Designing a nanobody against a Cystobacterineae Nudix hydrolase domain-containing protein

Target sequence: MKRWVDALARTGYRGAYTLARLYWLVRHPRTEGVFVGVWHAGRVLLLQNSYKHQLSMPGGGMDGGESPEQAGARELHEEVGLRVEASTLRPVFETVGTSENKDDHVRFLELDVDHEPTLTIDDREVTWAAFIDLDTALRLPVSPLVRAYLEHARSRR

Starting nanobody (the binder), numbered sequentially along the chain: EVQLVESGGGLVQPGGSLRLSCTTSTSTSRANIHGWYRQAPGKQRELVASILVNGLTDYADSMKGRFTISRDNARNTVFLEMNNLTTEDTAVYYCNALVRVGGVPNELYWGQGTQVTVSS

In silico complex, binder last:
Amino acid sequence: MKRWVDALARTGYRGAYTLARLYWLVRHPRTEGVFVGVWHAGRVLLLQNSYKHQLSMPGGGMDGGESPEQAGARELHEEVGLRVEASTLRPVFETVGTSENKDDHVRFLELDVDHEPTLTIDDREVTWAAFIDLDTALRLPVSPLVRAYLEHARSRR
Amino acid sequence: EVQLVESGGGLVQPGGSLRLSCTTSTSTSRANIHGWYRQAPGKQRELVASILVNGLTDYADSMKGRFTISRDNARNTVFLEMNNLTTEDTAVYYCNALVRVGGVPNELYWGQGTQVTVSS
Repeated sequence: MKRWVDALARTGYRGAYTLARLYWLVRHPRTEGVFVGVWHAGRVLLLQNSYKHQLSMPGGGMDGGESPEQAGARELHEEVGLRVEASTLRPVFETVGTSENKDDHVRFLELDVDHEPTLTIDDREVTWAAFIDLDTALRLPVSPLVRAYLEHARSRR
Repeated sequence: EVQLVESGGGLVQPGGSLRLSCTTSTSTSRANIHGWYRQAPGKQRELVASILVNGLTDYADSMKGRFTISRDNARNTVFLEMNNLTTEDTAVYYCNALVRVGGVPNELYWGQGTQVTVSS
């Protein structure tokens, strides 16, 4: 039962993504997105979304009325089970561009933690998550947006 | 320590094909990612292809359609099929793997490389 539900959810994410791309092609909407760099001892939290071919960080779209920090905190909880106050997330980098026939405004937030947190993975959305040192992360197949953030972080941290 | 050993490199004519193998000393099911990279003389090492633990693959744009990455967990081996080779594909090819080792965070391990030469 649980395995079938998880498989259906993963298939549903791919179908929803395809439909969203068709919608974006027709409407050309503006989108607001957030990613969170969670850092412990020089390592950053990376994850594999069940439907993506490249690695990412915790993040996603902003719901109506959310601040970037509120969206970041929500996505941390949904994707990796971390509960943090939105006020602890610091905006550090942002980018604006066009991708997938939409205009993207993506903000990157940061959180430094003193102890490696226990992660709770939702197998429907996230296949794995791990803290990876920065130099190693830059050698992995991360998405272009995450790569831009990691390069920015390398110059600052 | 995880060890990776590449094989299958060599000399091939333009338009030819090669199949590279990367055998690991640990189970390939323990790797979060396997990848193939290459480094031509005087150039930086670049990603060629990757395969994630759930089987999803990614390719550099210039290799898409010509190269195929695959994995055989029963043999702890990752393959790179290279077709329609040109002299621009001449390089040392490296495999790597991001592996969990005990309670240690994920570590990236590299093979020593195998030479591929495309020449008339």

Every structure and binding outcome described here is a computational prediction, not a measurement.

1. Is binding impaired by S50K and L56V, both in the binder's CDR2? Yes, predicted binding is severely impaired. In the starting design, our first template, S50 rests against target P141 and L56 against target Y51 and H53. The mutant cannot be placed reliably on the target, so contacts offer no explanation, and either substitution could be responsible.

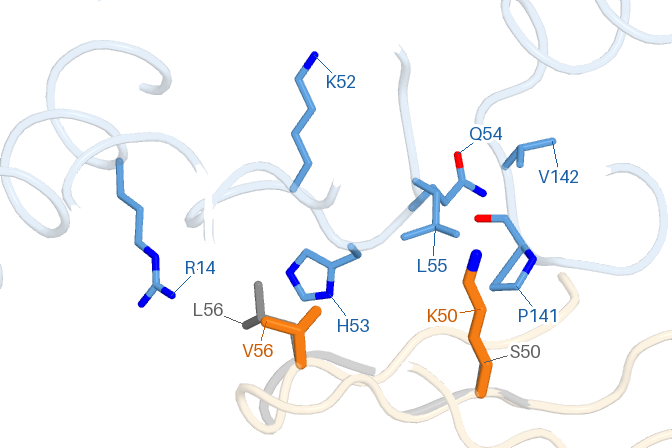
S50K and L56V laid onto the template's pose near target H53, Q54 and P141, with old side chains gray, new ones orange and target residues blue. The close-ups each come from a single predicted structure, whose polar contacts are dashed; some don't hold up in repeat predictions, and the text doesn't count them.

2. Does V104T, in CDR3, weaken or strengthen the association? It is predicted to do neither. In this template, neither valine nor the similarly shaped but more polar threonine makes lasting contact with the target. Valine stays.

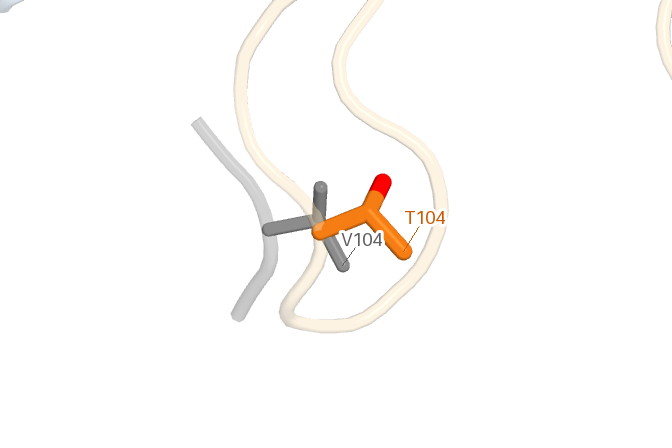
V104T, with no target residue near enough to draw.

3. Imagine a mutant differing from the template only by D58E in CDR2 and P105A in CDR3. How would its affinity compare? Predicted affinity is lower. D58 hydrogen-bonds to target Q54, whereas the longer glutamate only grazes H53 and Q54. Alanine also gives up proline's contact with target R43. Either change could matter, and neither is kept.

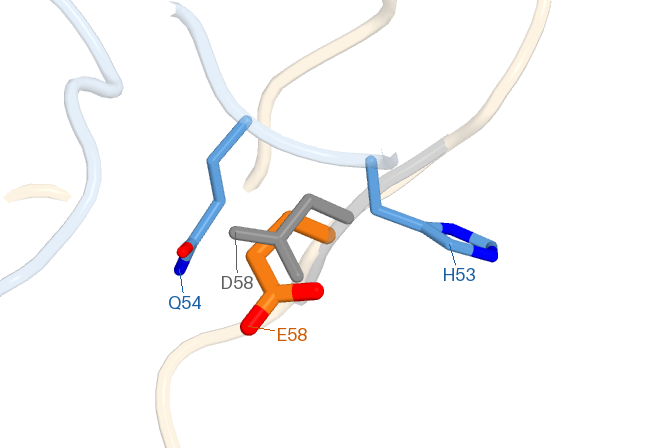
D58E beside target H53 and Q54.

4. What verdict would you give N106A, in CDR3? Favorable; predicted binding goes up. Asparagine lies against target I132, whereas alanine's backbone hydrogen-bonds to target R43 and to the backbone of F131. Binder R100 and V104 also reach target A129 and E116, respectively, though a few contacts elsewhere lapse. The smaller side chain probably lets CDR3 settle against the target's strand. This mutant becomes the template.

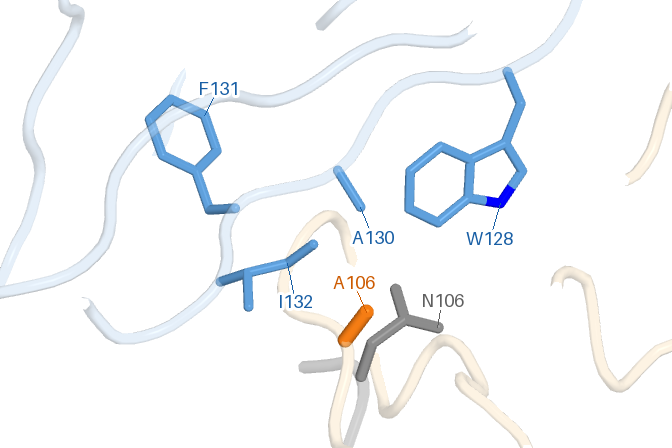
N106A near target A130, F131 and I132.

5. Does L56D, in CDR2, impair binding? Yes, the predicted loss is large. Leucine touches target R14, Y51, K52 and H53. Aspartate retains only H53, and binder D58 loses its hold on target Q54. A short, charged side chain seems a poor replacement for leucine's broad nonpolar surface, even with basic residues nearby. Leucine stays.

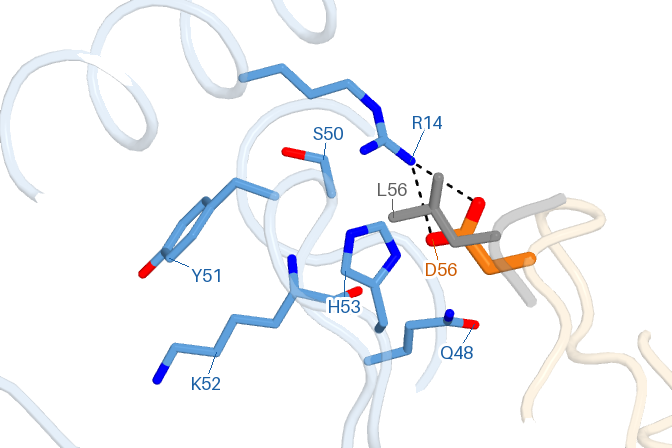
L56D among target R14, Y51, K52 and H53.

6. Is the association weakened or strengthened by N32Y, in CDR1? It is strengthened in the prediction. Both residues lie against target W128, but an aromatic ring plausibly covers tryptophan better. Other contacts shift too: binder N54 regains a hydrogen bond to target Q48 and binder R100 forms a salt bridge with target E116, while some packing is lost. The template now includes Y32.

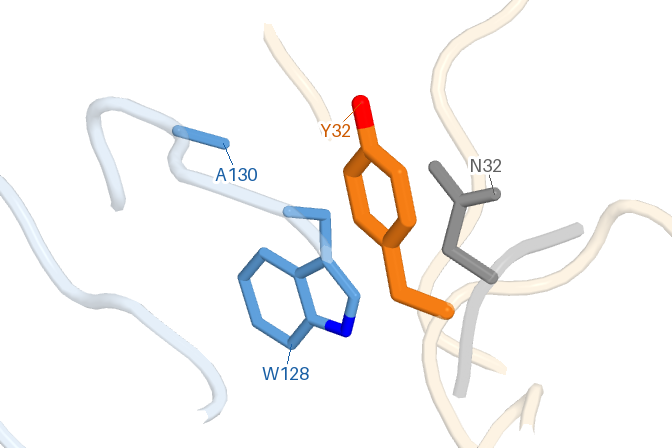
N32Y beside target W128 and A130.

7. Suppose the only change is L108M, in CDR3. How would affinity compare? Predicted affinity is roughly unchanged. Methionine meets target T136 and L140 just as leucine does, suggesting that either medium-sized hydrophobic side chain suits this patch. The template keeps leucine.

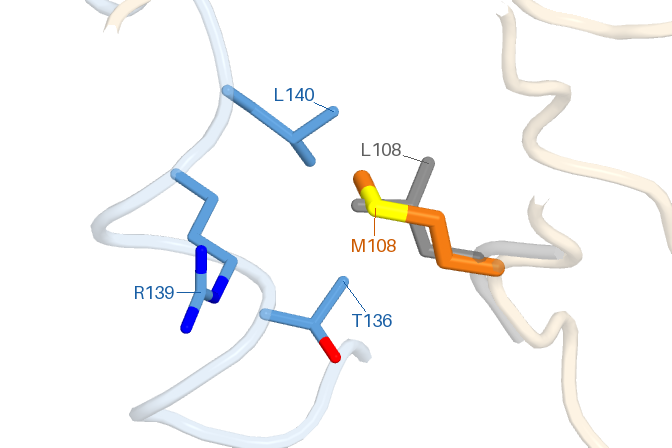
L108M near target T136, R139 and L140.

8. How would you judge Y32K with I33L, both in CDR1? Strongly unfavorable; predicted binding drops sharply. The template's Y32 contacts target W128 and its I33 contacts target P141, but the mutant has no dependable modelled position. Trading a ring for a charge may hurt, as may altering the branching at 33; the pair cannot be separated. Both are dropped.

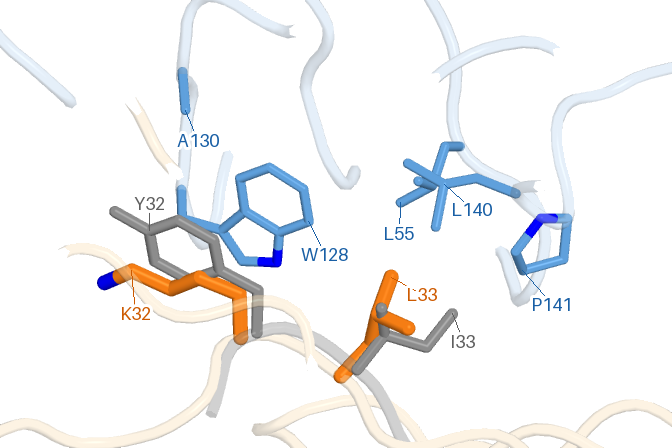
Y32K and I33L near target L55, W128 and P141.

9. Is binding impaired by L52F in CDR2 together with P105T in CDR3? Not at all; predicted binding is enhanced. Phenylalanine keeps leucine's contacts with target Q48 and H53 and adds Q54, L55 and P141. Threonine preserves proline's contact with target R43 and hydrogen-bonds to E116, which loses its salt bridge to binder R100. Fuller packing and the new hydrogen bond may both help, though neither is tested alone. Both enter the template.

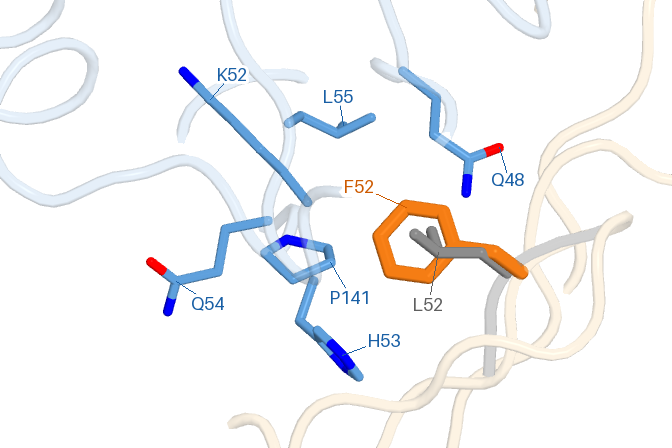
L52F among target Q48, H53, Q54, L55 and P141.

10. Does I33V, in CDR1, weaken or strengthen the association? Neither, according to the prediction. Isoleucine touches target L55, W128 and P141, while the shorter valine reaches only W128. The lost contacts appear dispensable here. Isoleucine stays.

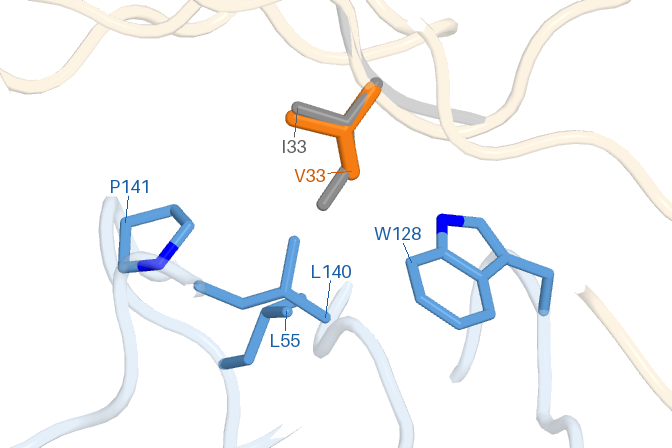
I33V near target L55, W128 and P141.

11. Picture the template with just D58S, in CDR2. How would its affinity compare? Predicted affinity is comparable. Aspartate hydrogen-bonds to target Q54 and touches P141; serine bonds to the backbone of target H53 instead. The salt bridge from binder E107 to target R43 also disappears. Neither that bridge nor a negative charge at 58 seems essential. The template is unchanged.

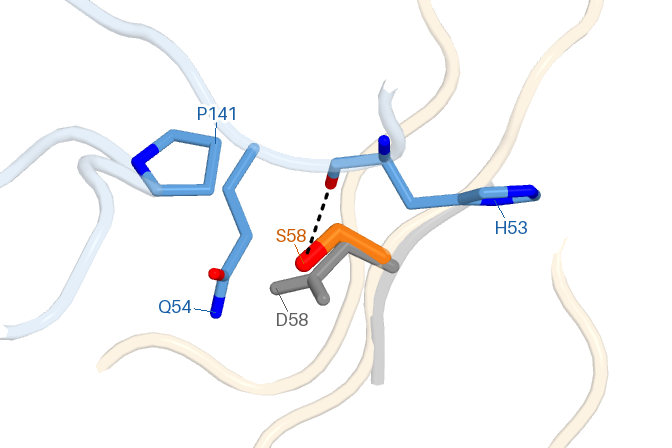
D58S beside target H53, Q54 and P141.

12. What verdict would you give S50W, in CDR2? Neutral; predicted binding is flat. Tryptophan keeps serine's contact with target P141 and hydrogen-bonds to the backbone of target H53. However, binder I33 and F52 lose P141, and binder D58 loses its bond to Q54, so gains and losses may cancel. Bulk at 50 alone is therefore unlikely to explain the first mutant. Serine stays.

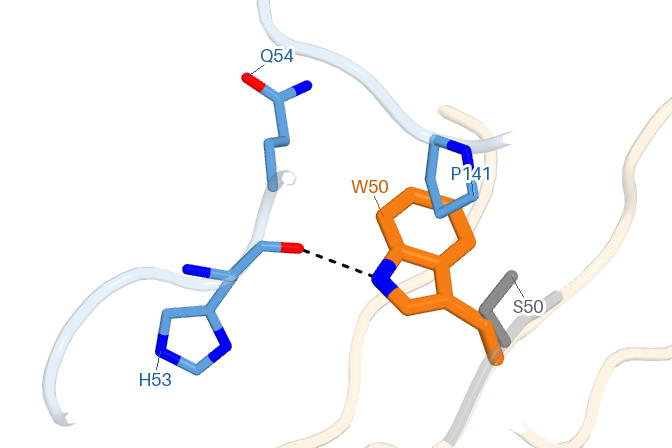
S50W near target H53, Q54 and P141.

13. Do F52M and V53S, both in CDR2, impair binding? No, predicted binding is preserved. Methionine retains phenylalanine's contacts with target Q48, Q54 and L55 but loses H53 and P141. At binder position 53, valine and serine alike only skim target Q48, T127 and W128. An aromatic ring at 52 thus appears optional, at least in this pairing. Neither substitution is kept.

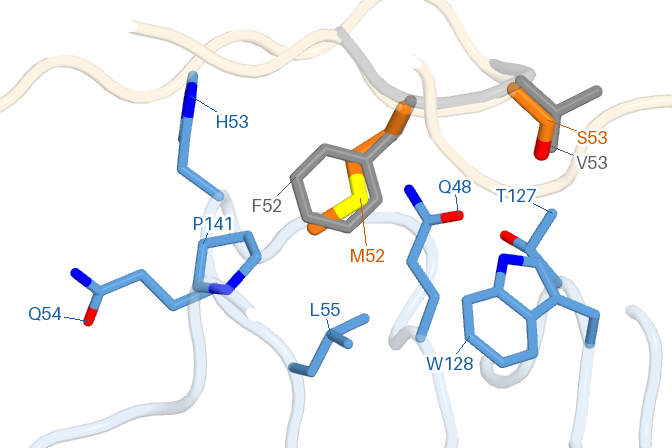
F52M and V53S near target Q48, L55 and W128.

14. Would V104Y, in CDR3, weaken or strengthen the association? It is expected to do neither. By now V104 lies against target E116, L119 and F131, and its backbone hydrogen-bonds to E116 and F131. Tyrosine keeps those bonds, trades packing against F131 for T118, and bonds to the backbone of L119. The shared backbone bonds may matter more than the side chain. Valine stays.

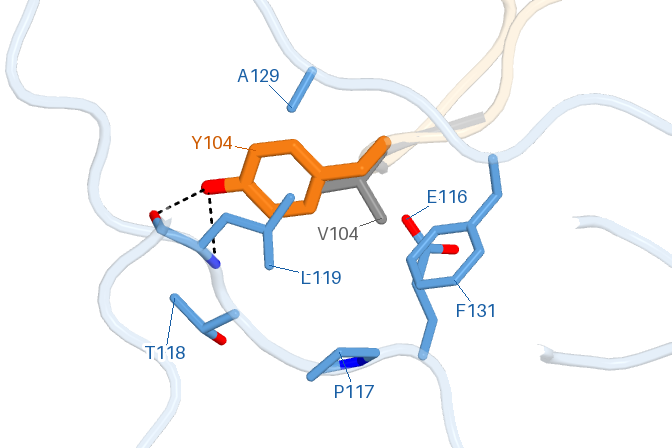
V104Y among target E116, T118, L119 and F131.

15. Imagine a mutant carrying F52Y and D58E, both in CDR2. How would its affinity compare with the template's? Predicted affinity is lower. Tyrosine gains a hydrogen bond to the backbone of target H53 but loses phenylalanine's contacts with Q54 and L55. Glutamate touches only H53, giving up aspartate's Q54 and P141. Both mutants containing D58E fare worse while D58S is tolerated, so the extra length is suspect, though D58E is never tested alone. The template stands.

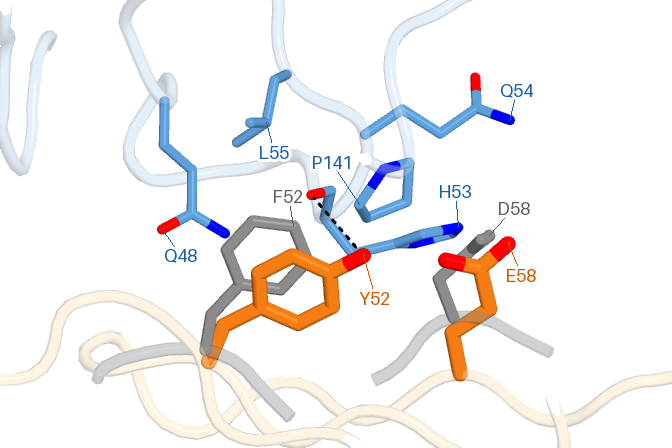
F52Y and D58E near target H53, Q54, L55 and P141.

The best design carries N32Y, L52F, P105T and N106A. It is predicted to bind far better than the starting nanobody, with a confidently modelled interface.

Final sequence: EVQLVESGGGLVQPGGSLRLSCTTSTSTSRAYIHGWYRQAPGKQRELVASIFVNGLTDYADSMKGRFTISRDNARNTVFLEMNNLTTEDTAVYYCNALVRVGGVTAELYWGQGTQVTVSS

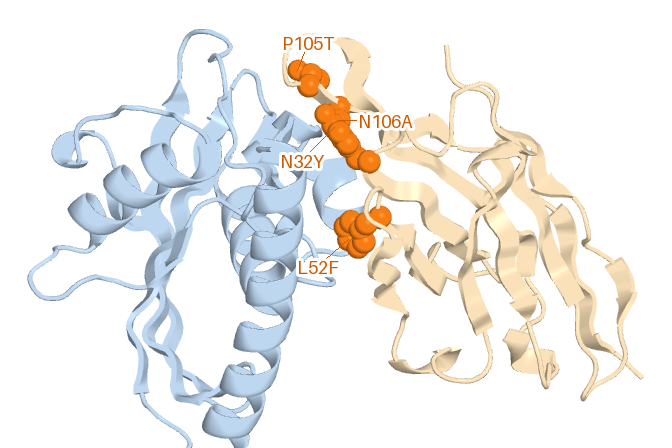
The final complex, with the target pale blue, the binder pale orange and side chains that differ from the start as orange spheres.

What does this target want from a binder? The predictions favor nonpolar cover for its W128, L55 and P141, supplied by tyrosine at binder position 32, isoleucine or valine at 33, and phenylalanine or perhaps methionine at 52. Against the target's Y51–Q54 loop, they favor leucine at 56 and a short polar residue, aspartate or serine, at 58.

In CDR3, they favor a small alanine at 106, whose backbone pairs with target F131, and a hydrophobic leucine or methionine at 108 against target T136 and L140. Threonine at 105 appears to suit target R43 and E116, while 104 accepts valine or tyrosine.

The clearest thing to avoid is aspartate at binder position 56. The predictions also disfavor S50K with L56V, Y32K with I33L, and D58E with either P105A or F52Y, although the responsible member of each pair remains uncertain.